Biochemist: The target is a bacterial GIY-YIG nuclease family protein: MKRPVIYILSNERNTVLYIGVTSNLIQRVYQHKHKTIRGFSAKYNLTKLVYFETFDDMDNAITREKRLKQWHRRWQERLIGEMNPDWRDLYFDII

The starting nanobody, numbered sequentially along its chain, is: EVKLVESGGGLVQPGGSLRLSCAASGGIFSLALFGWYRQTPGKQRDLVADINKWGDTFYGDSVKGRFTISRDNTKNTVYLQMNSLKPEDTAVYYCARVDSVRVGVGAKYSIYWGQGTQVTVSS

Predicted starting complex, target first:
């Protein structure tokens, strides 16, 4: 049974961020890494999973995703840095 | 057992002011994000303002410059100062608490709501 998840991807230099929501985090990040998802993340090589957050229901995940997209960049960086201070690619910890 | 109790709502004329309070218990107040949402019948809850644990604030476009959110970590209370009230501000106002707690290398989101307090702005 899959849980809703918000995730944040970065490029290698951590200069561009992408925020998304999915019900299958591992598959979704794999798709980003292999460029099978078109758009913003593919254009900027956003393949490093720097943050994720699980939810009990999808409505809360969608609401949180919209709110995080409205945050100033420095707040997004604080969120990431508190949970992942080295900005490691968390994908290899969840596969 | 997180609990949120809103107070301070009421009837006010246009141009008036109200101060909403949200008394929070349970959990660790200083680590939570708090927000005020409002809802009219038949519509979704709209974000009015929120404040994170670092004190950064956000306001919805319709309330910027008129509303101020603040938190008092010693009283475990969140406030919404509402000035220059308009009829379109009429709604039930809800306090919300958001926890993002580390689980492994990720986080777990939880949201808790109060019961709401009615604000009515009428001429």
């Amino acid at each position: 049974m899959k849980r809703p998840v918000i995730y944040i991807l970065s490029n290698e230099r951590n200069t561009v961020l992408y925020i998304g929501v999915t019900s299958n985090l591992i598959q979704r990040v794999y798709q980003h890494k292999h460029k099978t998802i078109r758009g913003f993340s593919a254009k900027y090589n956003l393949t490093k999973l720097v943050y994720f957050e699980t939810f009990d229901d999808m409505d809360n995940a969608i609401t949180r995703e919209k709110r995080l997209k409205q945050w100033h960049r420095r707040w997004q960086e604080r969120l990431i840095g508190e949970m992942n201070p080295d900005w490691r690619d968390l994908y290899f910890d969840i596969i | 057992e997180v609990k949120l109790v809103e107070s301070g709502g009421g009837l006010v004329q246009p141009g008036g002011s109200l101060r909403l309070s949200c008394a929070a218990s349970g959990g660790i107040f200083s680590l939570a994000l708090f927000g005020w949402y409002r809802q009219t019948p038949g519509k979704q809850r709209d974000l009015v303002a929120d404040i994170n644990k670092w004190g950064d604030t956000f306001y919805g476009d319709s309330v910027k410059g008129r509303f101020t959110i603040s938190r008092d970590n010693t009283k475990n209370t969140v406030y919404l100062q509402m000035n220059s009230l308009k009829p379109e501000d009429t709604a039930v106002y809800y306090c919300a608490r958001v926890d993002s707690v580390r689980v492994g290398v990720g986080a777990k989101y939880s949201i808790y709501w109060g019961q709401g307090t009615q604000v009515t702005v009428s001429s």

Structural biologist: Every structure and binding outcome here is computed rather than measured.

Biochemist: In the binder's CDR3, Gly106 grazes target Phe52 and Met83. What is the expected effect of Gly106Tyr?

Structural biologist: It is expected to diminish binding greatly. No reliable complex emerges. Perhaps the ring lacks room, or the loop needs glycine's flexibility.

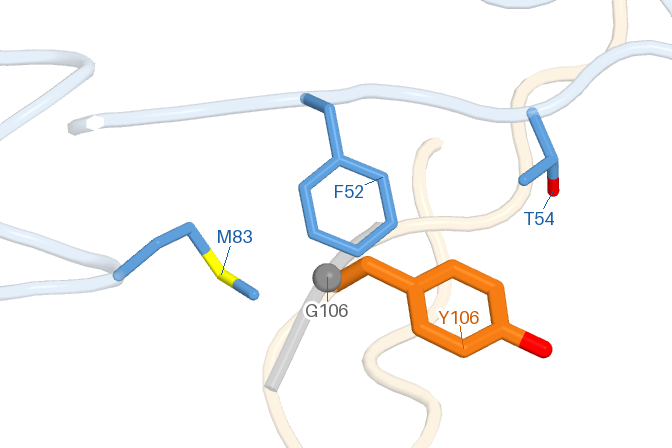
Gly106Tyr, with the old residue gray, the new one orange, and target Phe52, Thr54 and Met83 blue. The close-ups each come from a single predicted structure, whose polar contacts are dashed; the description keeps to bonds found in a majority of the models.

Biochemist: Binder Phe58 rests on target Arg67 and Gln70, while binder residues 107 to 109 follow the target's Tyr51 to Thr54 strand. Does Phe58Leu + Ala107Leu + Lys108Arg + Tyr109Leu make a stronger partner?

Structural biologist: No, a weaker one is predicted. Backbone pairing survives, but Leu58 leaves target Arg67, Arg108 leaves Thr54 and Leu109 leaves Asn60. Lost packing may be responsible, though no substitution is isolated.

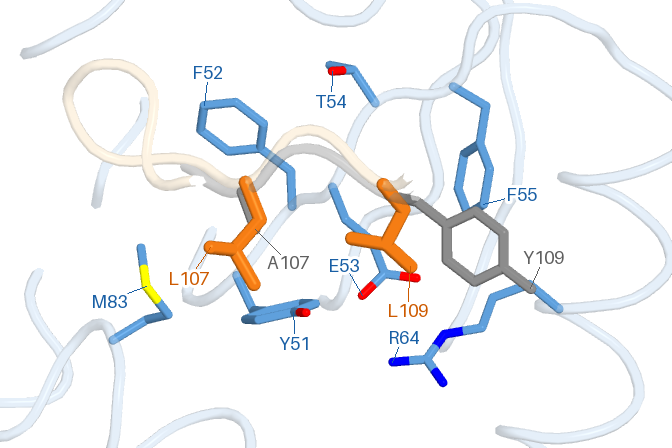
Ala107Leu and Tyr109Leu beside target Tyr51 to Phe55, Arg64 and Met83.

Biochemist: In CDR2, Asp50 forms a salt bridge with target Arg67, and Thr57 skims target Trp75. CDR3's Val101 brushes target Met83. Is Asp50Tyr + Thr57Phe + Phe58Trp + Val101Met stronger or weaker?

Structural biologist: Weaker, as modelled. Tyr50 hydrogen-bonds to target Trp71, but the other new residues make little contact. Both 50 and 58 release target Arg67, a likely cost.

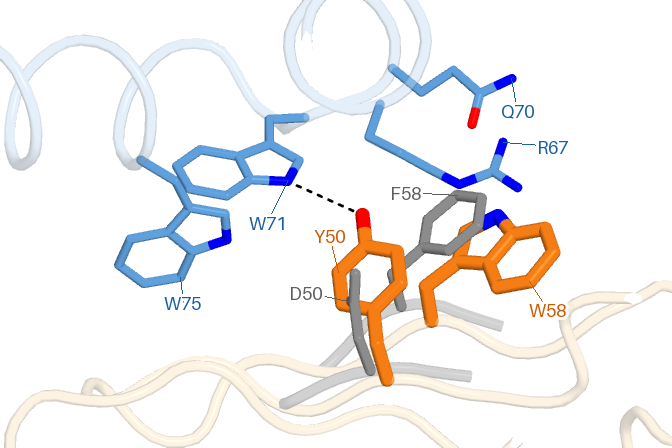
Asp50Tyr and Phe58Trp with target Arg67, Gln70 and Trp71.

Biochemist: Besides that bridge, there is binder Ala107, nestled against target Tyr51, Glu53 and Met83. Verdict on Asp50Gly + Ala107Ser?

Structural biologist: Predicted to be very detrimental, with no dependable binding arrangement. Removing the charge or adding a hydroxyl at a packed site could each contribute.

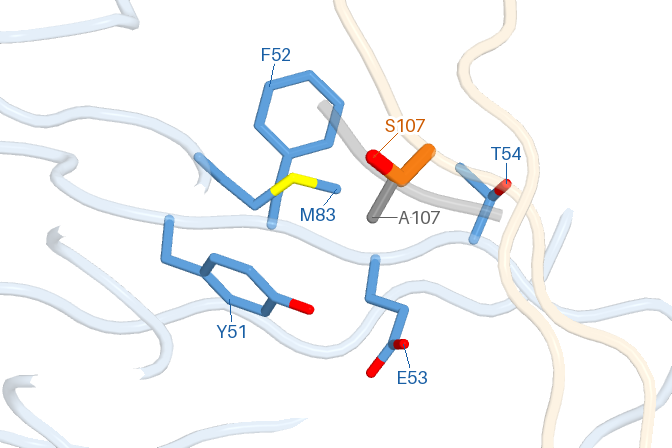
Ala107Ser, overlaid on the baseline pose, near target Tyr51, Glu53 and Met83.

Biochemist: In CDR2, Asn52 scarcely reaches target Trp75, and Lys53 pairs with target Glu82. What should Asn52Asp + Lys53Arg do?

Structural biologist: It is expected to diminish binding. Arg53 keeps the pairing and Asp52 gains a bridge to target Arg78, but binder Asp56 loses its hydrogen bond to target Trp75. The two aspartates may compete for one arginine.

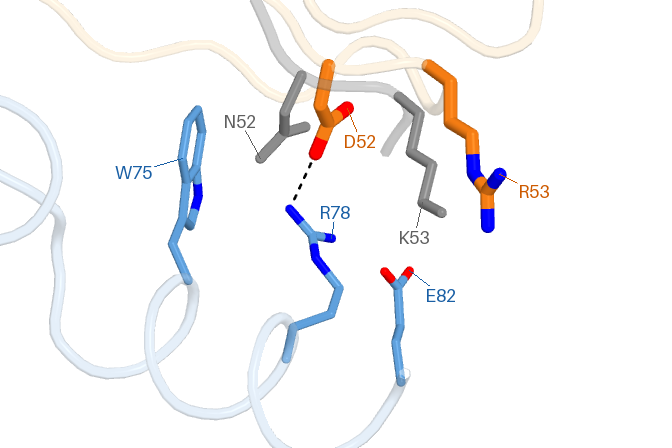
Asn52Asp and Lys53Arg with target Trp75, Arg78 and Glu82.

Biochemist: Does Asn52Leu alone, at that lightly engaged position, give a stronger partner?

Structural biologist: No, a weaker one on this baseline, by prediction. Leu52 meets target Trp71 and Trp75, while CDR3 loses contacts with target Arg64 and Tyr51. The local packing doesn't explain the decline.

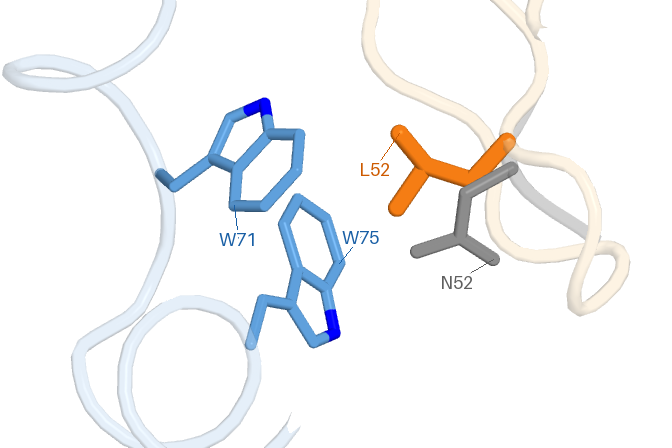
Asn52Leu beside target Trp71 and Trp75.

Biochemist: CDR2's Trp54 lies against target Arg78 and Glu82, and Ala107's methyl against the target strand. Verdict on Trp54Tyr + Ala107Gly?

Structural biologist: Strongly detrimental in the prediction. Tyr54 keeps both neighbors and hydrogen-bonds to the glutamate. Gly107 retains the backbone bonds but loses all the methyl's packing, plausibly part of the cost.

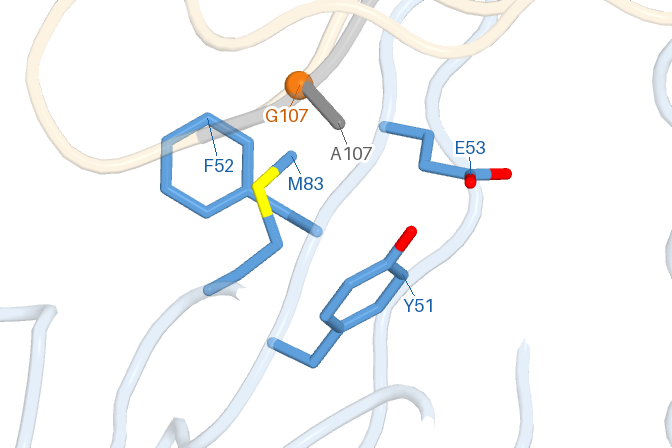
Ala107Gly with target Tyr51, Phe52, Glu53 and Met83.

Biochemist: What about Phe58Tyr + Ala107Gly, which instead alters the ring on target Arg67 and Gln70?

Structural biologist: Binding is expected to fall. Tyr58 holds both contacts, while Gly107 again sheds its packing. That points toward the missing methyl, without isolating it.

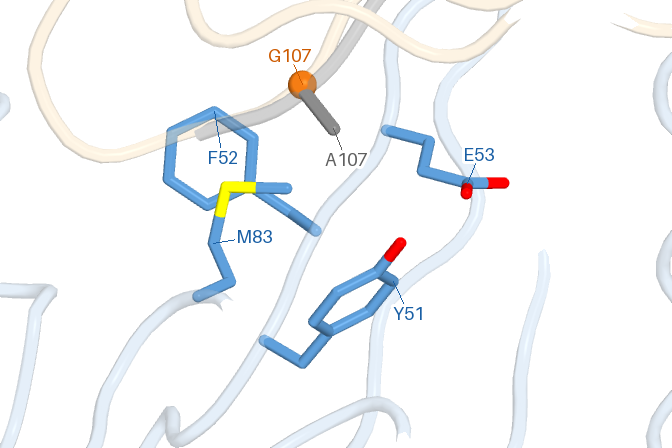
Ala107Gly near target Tyr51 to Glu53 and Met83.

Biochemist: CDR3's Ile111 just reaches target Asn60. What is expected of Ile111His?

Structural biologist: A large drop in predicted binding. His111 settles against that asparagine, but binder Ser100 loses hydrogen bonds to target Glu53 and Arg64, and Ala107 leaves target Tyr51. The loop may shift, though those losses need not be the cause.

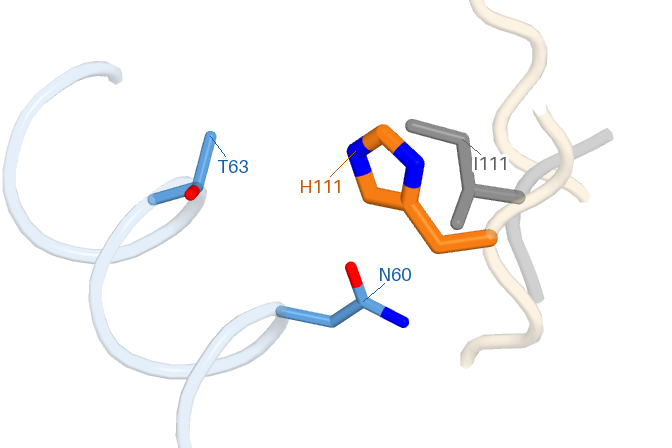
Ile111His with target Asn60 and Thr63.

Biochemist: Does Asp50Phe, replacing only the acid paired with target Arg67, give a stronger partner?

Structural biologist: No, a far weaker one is predicted. Phe50 finds no lasting contact, and binder Phe58 also slips off the arginine. This suggests that the negative charge anchors the patch.

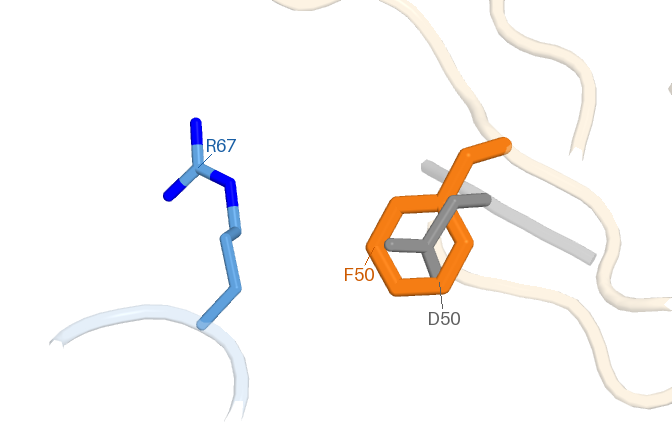
Asp50Phe beside target Arg67.

Biochemist: Binder Asp56, in CDR2, contacts target Trp75 and Arg78. Val105 touches target Phe52 and Asp93, and Tyr109 covers target Glu53, Phe55, Asn60 and Arg64. Is Asp56Ser + Phe58Tyr + Val105Ile + Tyr109Ile stronger or weaker?

Structural biologist: Stronger by prediction, so it becomes the baseline. Ile105 additionally reaches target Leu90. Ser56 keeps target Trp75 without the salt bridge, Tyr58 keeps target Arg67, and Ile109 keeps target Glu53, Phe55 and the backbone pairing. Extra hydrophobic contact and isoleucine's preference for strands may help, but the credit can't be divided. Binder Ser100's hydrogen bonds vanish here too, so they appear dispensable.

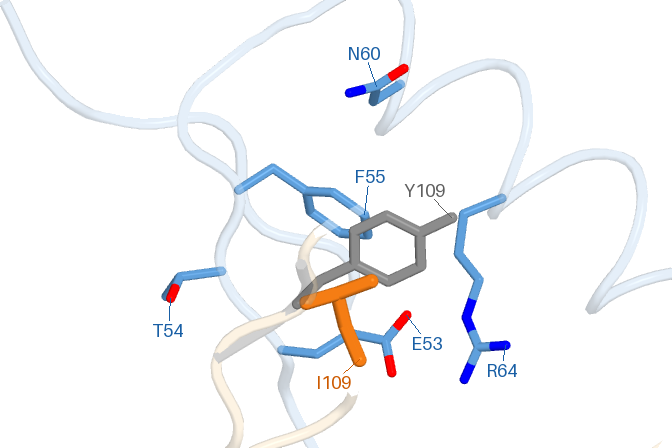
Tyr109Ile with target Glu53 to Phe55, Asn60 and Arg64.

Biochemist: Now CDR1's Leu33 grazes target Arg64 and Trp71, Trp54 touches target Trp75, Arg78 and Glu82, and Ala107 bonds to the backbone of target Phe52 and Thr54. Verdict on Leu33Phe + Trp54Tyr + Ile105Val + Ala107Pro?

Structural biologist: Detrimental, as computed. Phe33 leans on target Trp71, but Tyr54 and Val105 pack less widely. Proline has no amide hydrogen, and the bond to target Phe52 goes, probably weakening the strand pairing.

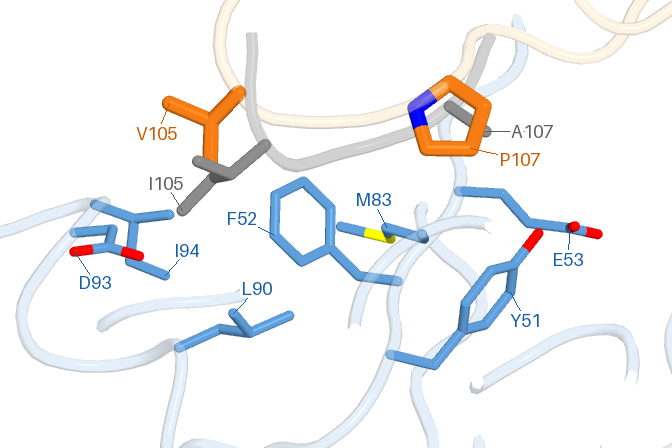
Ala107Pro and Ile105Val near target Phe52, Met83, Leu90 and Asp93.

Biochemist: Binder Lys108 bridges to the target's Asp56, near target Arg3. Binder Trp54 and Ser56 share target Trp75, and Ile109 lines the strand. What should Trp54Ser + Ser56Ala + Lys108Asp + Ile109Met do?

Structural biologist: It is expected to diminish binding sharply, and the binder can't be placed with confidence. Losing a large ring and setting acid against acid are plausible causes.

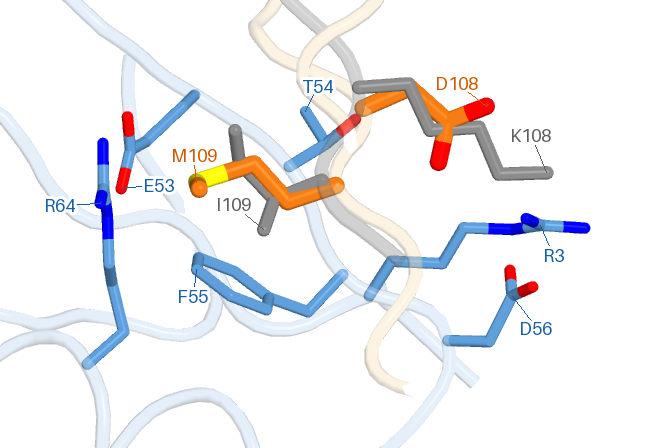
Ile109Met and Lys108Asp, overlaid on the baseline pose, near target Arg3, Phe55 and Asp56.

Biochemist: Binder Asp50 and Tyr58 both hold target Arg67. Does Asp50Glu + Tyr58Phe make a stronger partner?

Structural biologist: Yes, a stronger one is predicted, and both substitutions carry forward. Glu50 keeps the bridge and adds a hydrogen bond to target Trp71, presumably through its longer reach. Phe58 regains target Gln70, and Leu33 now meets target Trp71. Either substitution could be responsible.

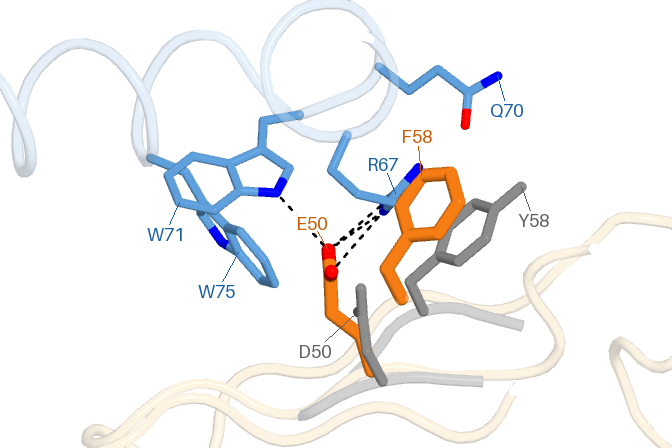
Asp50Glu and Tyr58Phe with target Arg67, Gln70 and Trp71.

Biochemist: Binder Ser56 rests on target Trp75, and Lys108 still pairs with target Asp56. Is Ser56Asp + Lys108Arg stronger or weaker?

Structural biologist: Neither; predicted binding is comparable, so the baseline stays. Binder Asp56 recovers its bridge to target Arg78, and Arg108 behaves like lysine. The added bridge may only repay the cost of shedding water.

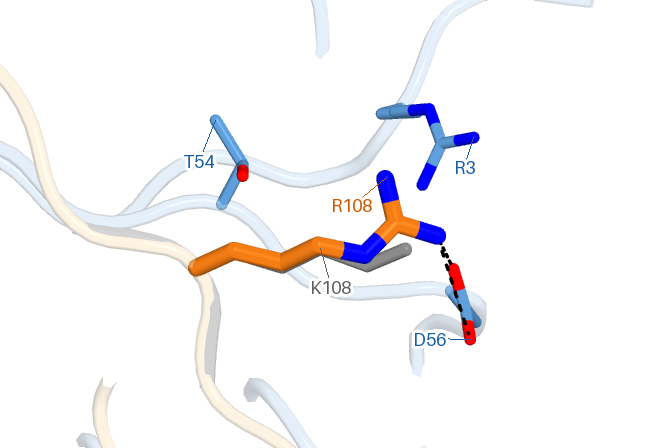
Lys108Arg with target Arg3, Thr54 and Asp56.

Biochemist: Binder Ile111 now sits against target Asn60, just beyond the residues lining the strand. Verdict on Ala107Gly + Lys108Leu + Ile109Phe + Ile111Asp?

Structural biologist: Predicted to be highly detrimental, leaving no trustworthy complex to inspect. Removing a methyl, a positive charge and both isoleucines together probably undermines CDR3's grip.

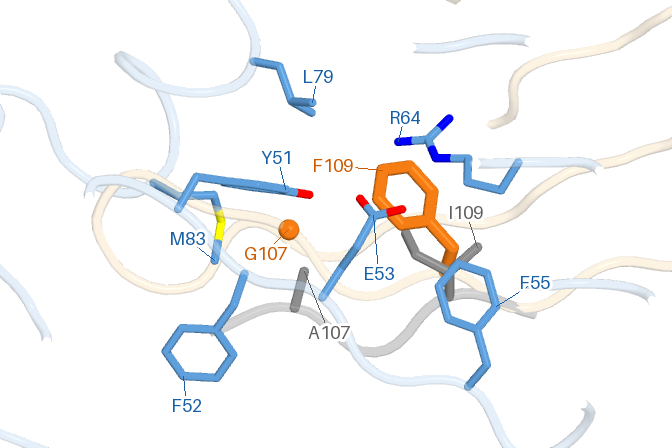
Ile109Phe and Ala107Gly, overlaid on the baseline pose, near target Phe52, Glu53 and Phe55.

Biochemist: Binder Asn52 now lies against target Trp75. What is expected of Asn52Leu on this baseline?

Structural biologist: It is expected to enhance binding, and it is kept. Leu52 spans target Trp71 and Trp75, and binder Trp54 returns to the latter. Leucine touches the same rings in the starting design yet fares worse there, so its value depends on context. Perhaps Glu50 and Ser56 let the cluster settle better.

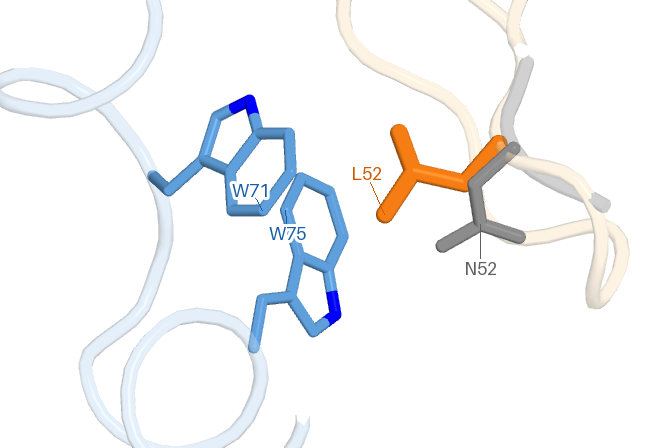
Asn52Leu with target Trp71 and Trp75.

Biochemist: Which variant ranks best overall?

Structural biologist: That one, with Asp50Glu + Asn52Leu + Asp56Ser + Val105Ile + Tyr109Ile. It is predicted to bind far better than the start, through a confidently modelled interface: EVKLVESGGGLVQPGGSLRLSCAASGGIFSLALFGWYRQTPGKQRDLVAEILKWGSTFYGDSVKGRFTISRDNTKNTVYLQMNSLKPEDTAVYYCARVDSVRVGIGAKISIYWGQGTQVTVSS

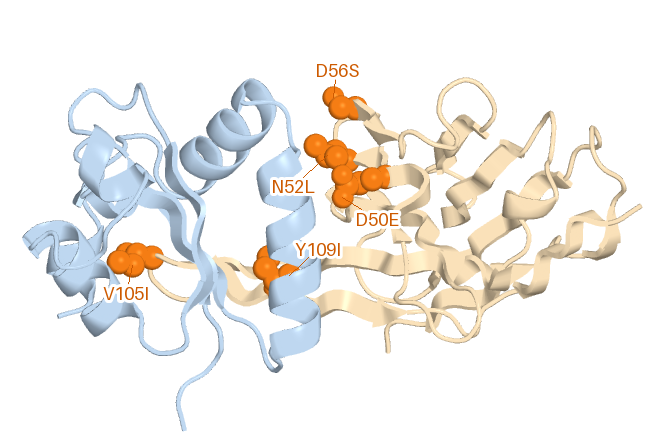
The whole complex, with the target pale blue, the binder pale orange and side chains that differ from the start as orange spheres.

Biochemist: What does this target want from a binder?

Structural biologist: The predictions favor a CDR3 whose backbone pairs with target Phe52 and Thr54, with a small alanine at 107, a positive charge at 108 facing target Asp56, and isoleucines at 105, 109 and 111.

In CDR2, they favor an acid at 50 and phenylalanine at 58 around target Arg67, with glutamate also reaching target Trp71. Binder Lys53 pairs with target Glu82, Trp54 covers target Trp75 and Arg78, and Leu52 suits the target's two tryptophans once the other substitutions are present.

They disfavor removing the acid at 50, tyrosine in place of Gly106, and histidine at 111. Every variant replacing binder Trp54 or Ala107 also ranks lower, though always alongside other substitutions.